The target is a DUF3168 domain-containing protein from Alphaproteobacteria, possibly a single domain of it. The binding site spans a face of beta strands bearing hydrophobic and charged side chains, along with nearby loops and the C-terminal tail.

Target sequence: MAPPAAELQRAVFQALRQDARFAALIGEAHVYERAPANAPLPHATFGRTGVYDYGTGGESDTEQLFTLHVWSKARDDAETREIMDAARAALDGRSLDGDVAFGLRLEFDQIRYDENLAVYHGMLRFRAVVAAPGQGGRRGRARSPSPRKAARPGRTLGPRR

The starting design was a 63-residue minibinder: MKLTKEEFQKFLDKLEKSELEIIEVDENAPKGSIVLYDPKKNRYIDIMYKPDGETYDVDIERV

Every structure and outcome here was computed, and none was measured. All mutations were in the binder, and each variant was made from, and compared with, the best design so far.

## Variant 1: M48E

The binder's Met48, on a strand, rested against the target's Gly50 and Leu65. Replacing it with glutamate was predicted to be deleterious, and no reliable pose emerged. A charge probably suited this nonpolar patch poorly.

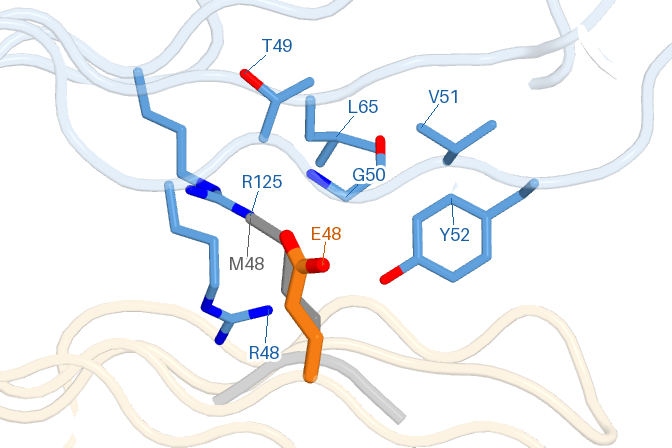
M48E near the target's Gly50 and Leu65, with the old side chain gray, the new one orange and target residues blue. Throughout, dashed lines are the polar contacts of just the one model drawn; the text counts only contacts that most of the models share.

## Variant 2: E16D+E24D

The binder's helical Glu16 touched the target's Thr156 and Leu157, hydrogen-bonding to the latter's backbone. Glu24, on a strand, met the target's Phe108 and formed a salt bridge with Arg148. Computed binding went down, leaving the placement uncertain. Aspartate keeps the charge but is one carbon shorter, so either position may have lost reach.

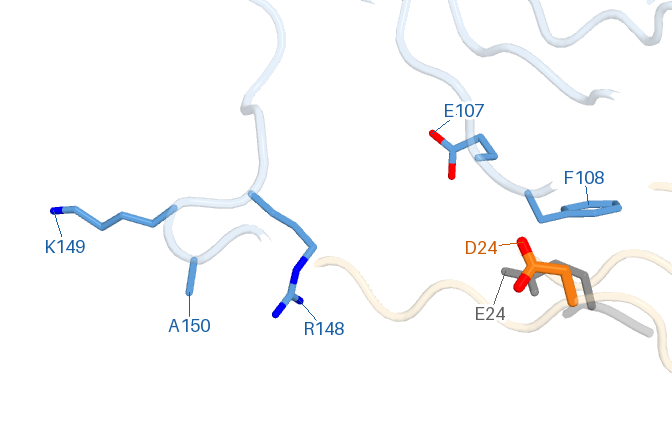
E24D beside the target's Phe108 and Arg148.

## Variant 3: D26Y+V35F

The binder's Asp26 sat near a like charge, the target's Glu107, while Val35 lay against the target's Phe108 and Met123. The variant was inferior by the score and had no dependable pose. Crowding by either new ring may have outweighed any relief of repulsion.

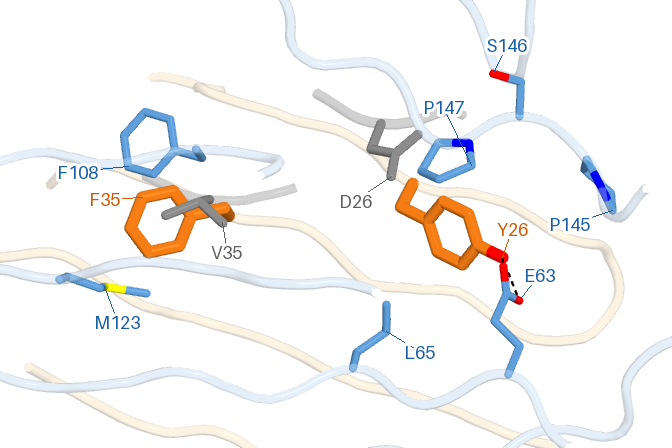
D26Y+V35F with the target's Phe108, Met123 and Ser146.

## Variant 4: N42R+Y44Q

On one binder strand, Asn42 touched the target's Asp114, and Tyr44 contacted Arg112, His121 and Met123, hydrogen-bonding to the arginine. The modelled interaction got weaker, with no clear binding arrangement. Losing the broad aromatic surface is a plausible cause, though the new arginine could also have contributed.

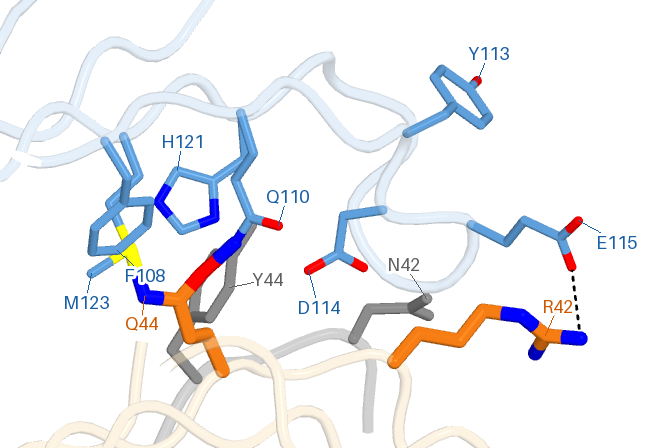
N42R+Y44Q near the target's Asp114, His121 and Met123.

## Variant 5: D13S+E27N

The binder's helical Asp13 had no consistent partner, and Glu27 only grazed Gly158 and Pro159 in the target's tail. Computed binding went up, and both mutations were kept.

Asn27 settled against those two residues, hydrogen-bonding to the Gly158 backbone and, through its own backbone, to the target's Lys149. Ser13 merely brushed the target's Arg161, and contacts elsewhere shifted. An amide can both donate and accept hydrogen bonds, which may suit exposed backbone, but neither mutation was tested alone.

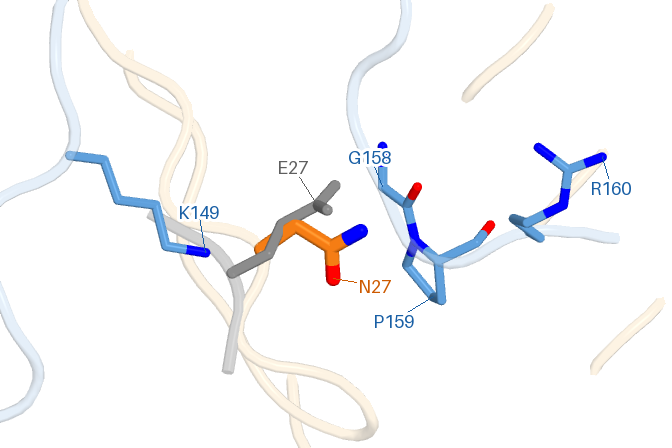
E27N beside the target's Lys149, Gly158 and Pro159.

## Variant 6: M48F

The binder's Met48, lying on the target's Gly50 and Leu65, became phenylalanine. This was predicted to be strongly deleterious, and the binder could not be placed reliably. In this background, a rigid ring perhaps fitted less easily than flexible methionine.

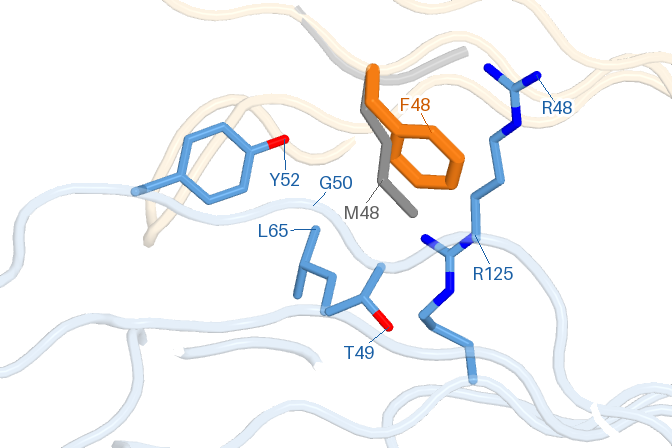
M48F overlaid on the earlier pose, near the target's Gly50, Tyr52 and Leu65.

## Variant 7: E16D+I34V

The binder's Glu16 now packed and hydrogen-bonded with the target's Arg155 and Leu157, and Ile34 also touched Leu157. The modelled interaction got much weaker, without a trustworthy pose. Each mutation removed one carbon, so either could have loosened the hold on that leucine.

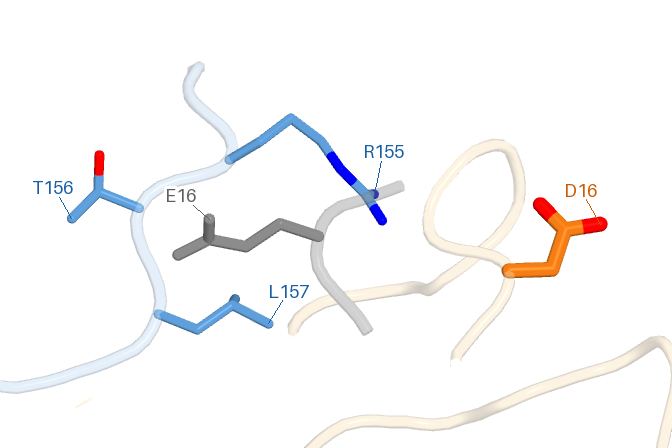
E16D overlaid on the earlier pose, with the target's Arg155, Thr156 and Leu157.

## Variant 8: V25Y+K50H

The binder's Val25 touched the target's Leu157, while Lys50 lay along the target's Tyr52 and hydrogen-bonded to the Val51 backbone. Computed binding fell sharply, and no convincing complex formed. Tyrosine may have crowded the tail, or histidine may have lacked lysine's reach.

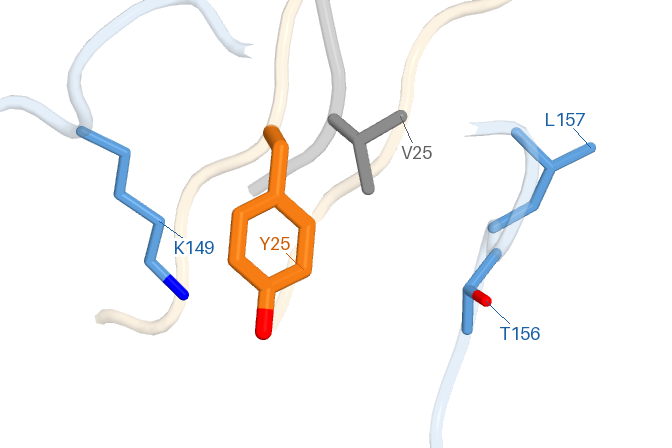
V25Y overlaid on the earlier pose, beside the target's Thr156 and Leu157.

## Variant 9: E24Y

At this stage the binder's Glu24 touched only the target's Phe108. With tyrosine there, the design was superior by the score and became the best so far.

Tyr24 packed against the target's Glu107 and Phe108 and hydrogen-bonded to Glu107 and Arg127. Elsewhere, the binder's Lys31 gained a hydrogen bond to the target's Asp53 backbone. Tyrosine probably suited this mixed patch by offering a ring for packing and a hydroxyl for the charged neighbours.

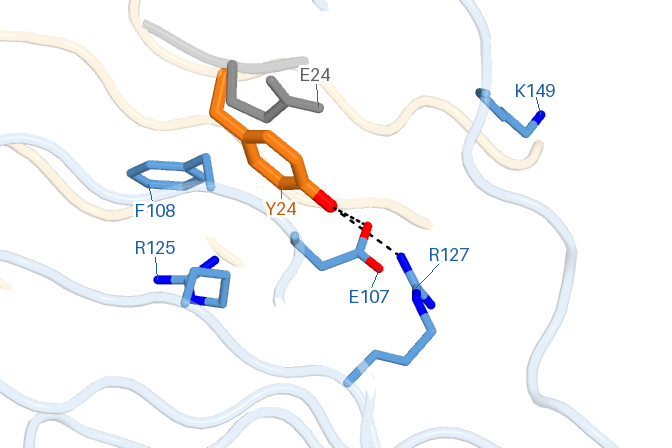
E24Y among the target's Glu107, Phe108 and Arg127.

## Variant 10: Y44F+M48F

The binder's Tyr44 now hydrogen-bonded to the target's Gln110 and touched His121 and Met123, while Met48 still met Gly50 and Leu65. The pair was predicted to be beneficial and was carried forward.

Phe44 gave up the hydrogen bond but kept the packing and added the target's Arg112. Phe48 spread across the target's Arg48, Thr49, Gly50, Tyr52, Leu65 and Arg125. The binder's Asp46 gained contact with Met123, while Lys31 lost polar links to the target's Asp53 and Glu63.

Wider packing may explain the gain. Yet M48F had been strongly unfavorable in variant 6, so its effect apparently depended on Phe44, Tyr24 or both.

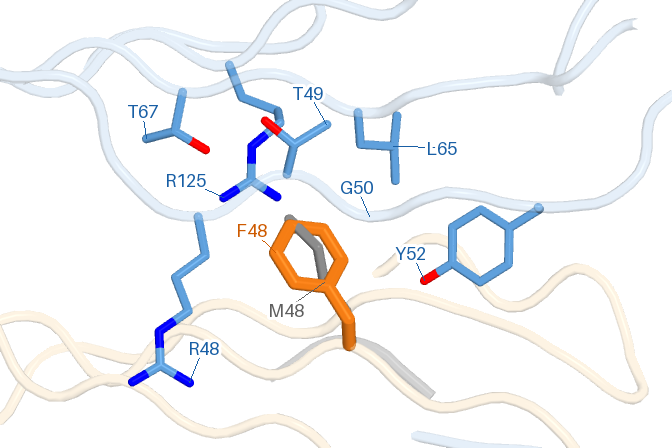
M48F with the target's Arg48, Gly50, Tyr52, Leu65 and Arg125.

## Variant 11: K5F

The binder's Lys5, in the helix, had no lasting target contact by now. Phenylalanine there was predicted to be about neutral and was not kept. It touched the target's Arg161, while the binder's Asp46 lost contact with Met123. Packing at the very tip of the tail may be worth little.

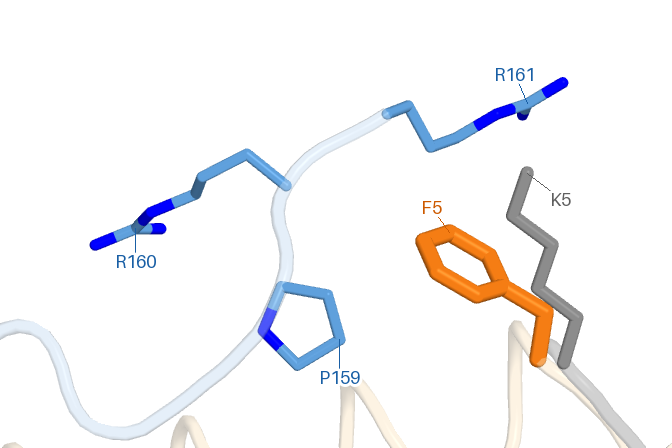
K5F near the target's Pro159, Arg160 and Arg161.

## Variant 12: K31V

The binder's Lys31, on a strand, lay against the target's Tyr52. Valine made the design far inferior by the score, with no settled pose. Lysine's long chain can lie along an aromatic ring, and a short, branched residue probably could not replace it. The lost charge may also have mattered.

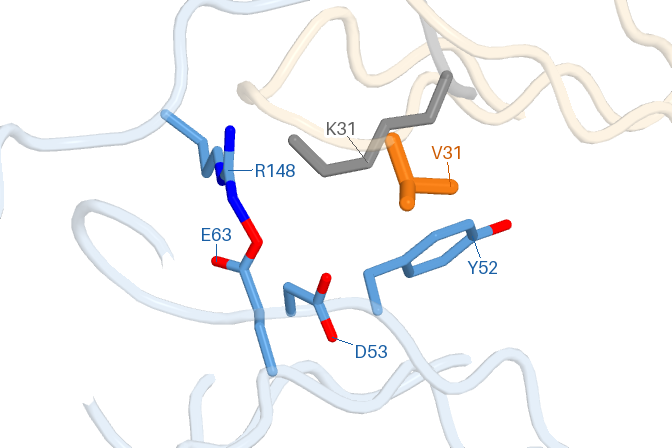
K31V overlaid on the earlier pose, near the target's Tyr52, Asp53 and Glu63.

## Variant 13: E16Y+D46Q

The binder's Glu16 held the target's tail from Arg155 to Leu157, while Asp46 touched the target's Met123 and formed a salt bridge with Arg125. Computed binding dropped steeply, and the pose became uncertain. Both carboxylates were gone, so the loss could reflect the salt bridge, the tail contacts or both.

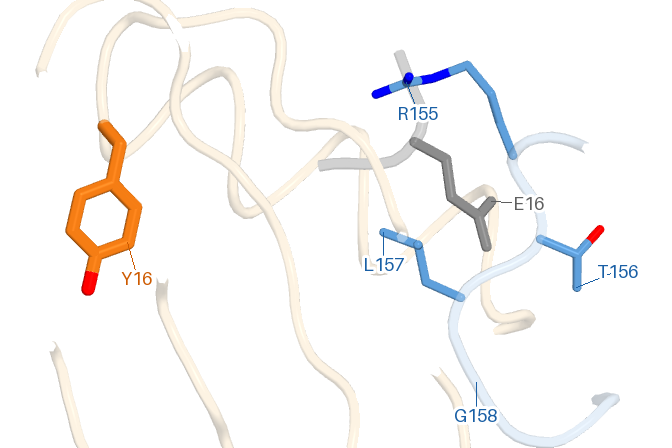
E16Y overlaid on the earlier pose, beside the target's Arg155, Thr156 and Leu157.

## Variant 14: Y24E+D46S

The binder's Tyr24 engaged the target's Glu107, Phe108 and Arg127, and Asp46 paired with Arg125. The modelled interaction became far weaker, with no credible placement. Returning to glutamate undid an earlier gain, and serine cannot form a salt bridge, so both mutations plausibly contributed.

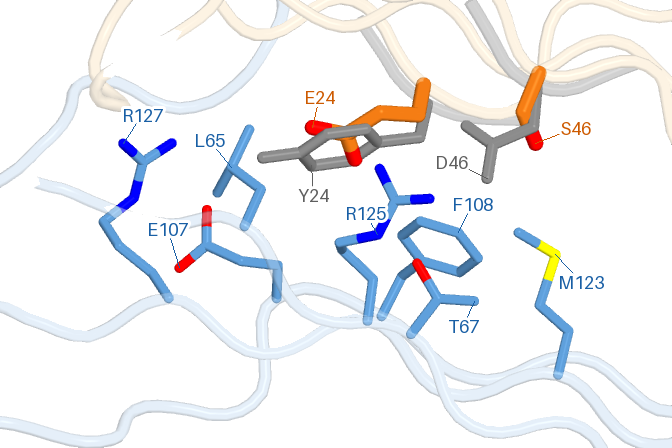
Y24E+D46S overlaid on the earlier pose, with the target's Glu107, Phe108, Arg125 and Arg127.

## Variant 15: Y24I+Y37Q

Two binder tyrosines were replaced: Tyr24, beside the target's Glu107, Phe108 and Arg127, and Tyr37, against Arg112. The prediction was strongly deleterious and gave no reliable complex. Isoleucine cannot make the hydroxyl's hydrogen bonds, and glutamine offers arginine no aromatic face; either loss could be responsible.

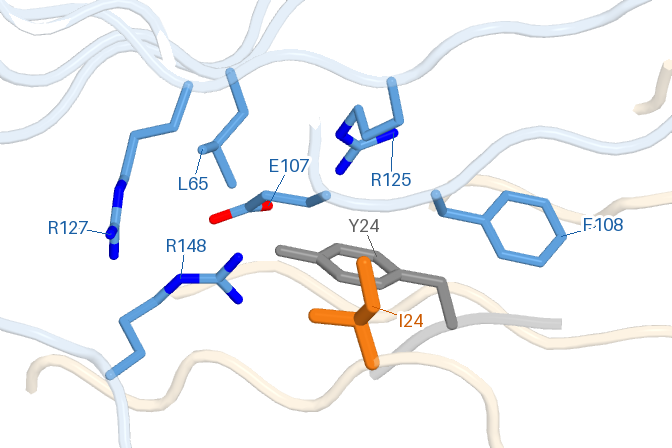
Y24I near the target's Glu107, Phe108 and Arg127.

## Variant 16: D46W

Here the binder's Asp46, next to the target's Met123 and Arg125, was changed alone. Computed binding went down greatly, and the pose was unresolved. Tryptophan removed the charge and added bulk. Since the variants carrying glutamine or serine here also fared poorly, the lost salt bridge is a likely common cause.

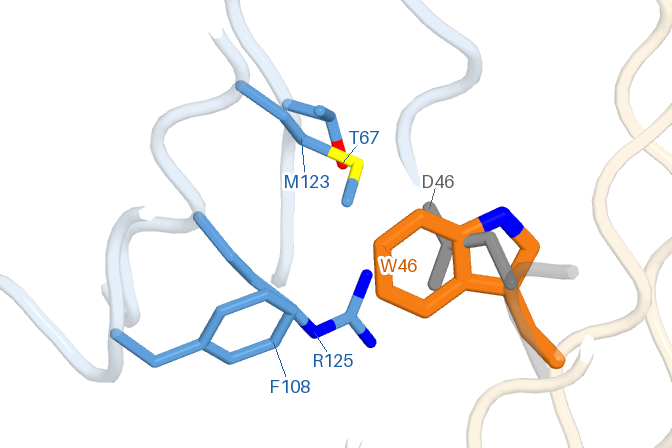
D46W beside the target's Met123 and Arg125.

## Variant 17: K50R+D59E

The binder's Lys50 contacted the target's Val51 backbone and Tyr52, and Asp59 formed a salt bridge with the target's Arg48. The variant was about level by the score and was not kept. Arg50 reproduced lysine's contacts, whereas Glu59 only skimmed the target's Arg48 and Thr49. The binder's Val63 gained contact with His121. That salt bridge may have been dispensable, or the changes may have offset one another.

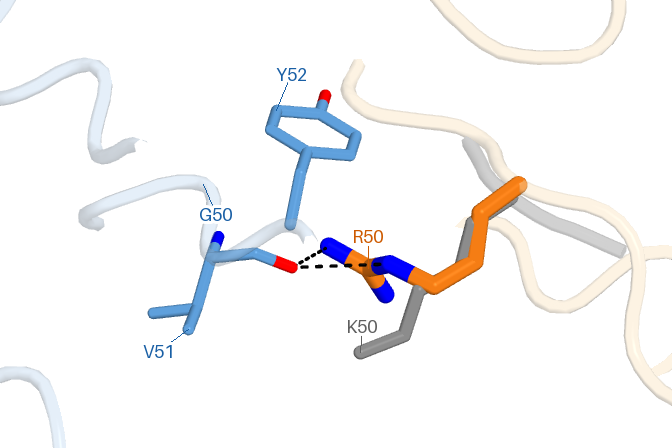
K50R with the target's Gly50, Val51 and Tyr52.

## What the predictions favor

The best design overall was variant 10, carrying D13S+E24Y+E27N+Y44F+M48F. It was far superior to the start by the score, with a confidently predicted interface.

Final sequence: MKLTKEEFQKFLSKLEKSELEIIYVDNNAPKGSIVLYDPKKNRFIDIFYKPDGETYDVDIERV

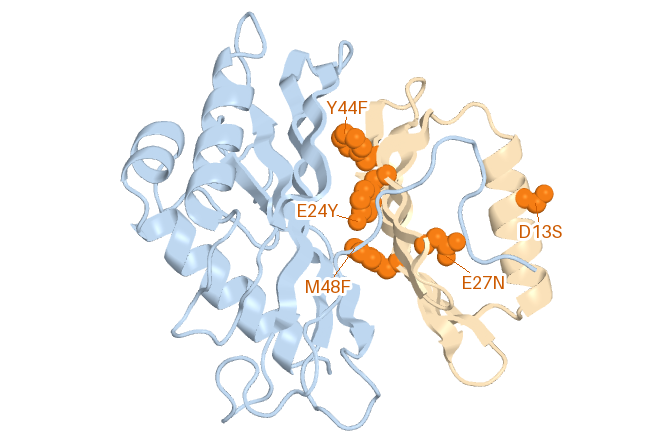
The final complex, with the target pale blue, the binder pale orange and side chains differing from the start as orange spheres.

On the target's strands, the predictions favor aromatic packing alongside well-placed polar groups. Single mutations gave the clearest support to three binder residues: Tyr24 against the target's Glu107, Phe108 and Arg127; the small, acidic Asp46 against Arg125; and the long Lys31 against Tyr52. Phenylalanines at binder positions 44 and 48 covered the target's Met123 and Leu65 patches, but were favored only as a pair, with Tyr24 present.

Along the target's tail, the models favor hydrogen bonds to the backbone from the binder's Glu16 and Asn27, with its Val25 and Ile34 around Leu157. That evidence is less direct, because these positions changed only in double mutants.

The predictions argue against a negative charge at binder position 48, removing the acid at 46 and shortening Lys31. More tentatively, they discourage replacing Glu16, losing the rings at 37 or 44, and adding bulk at 25 or 35.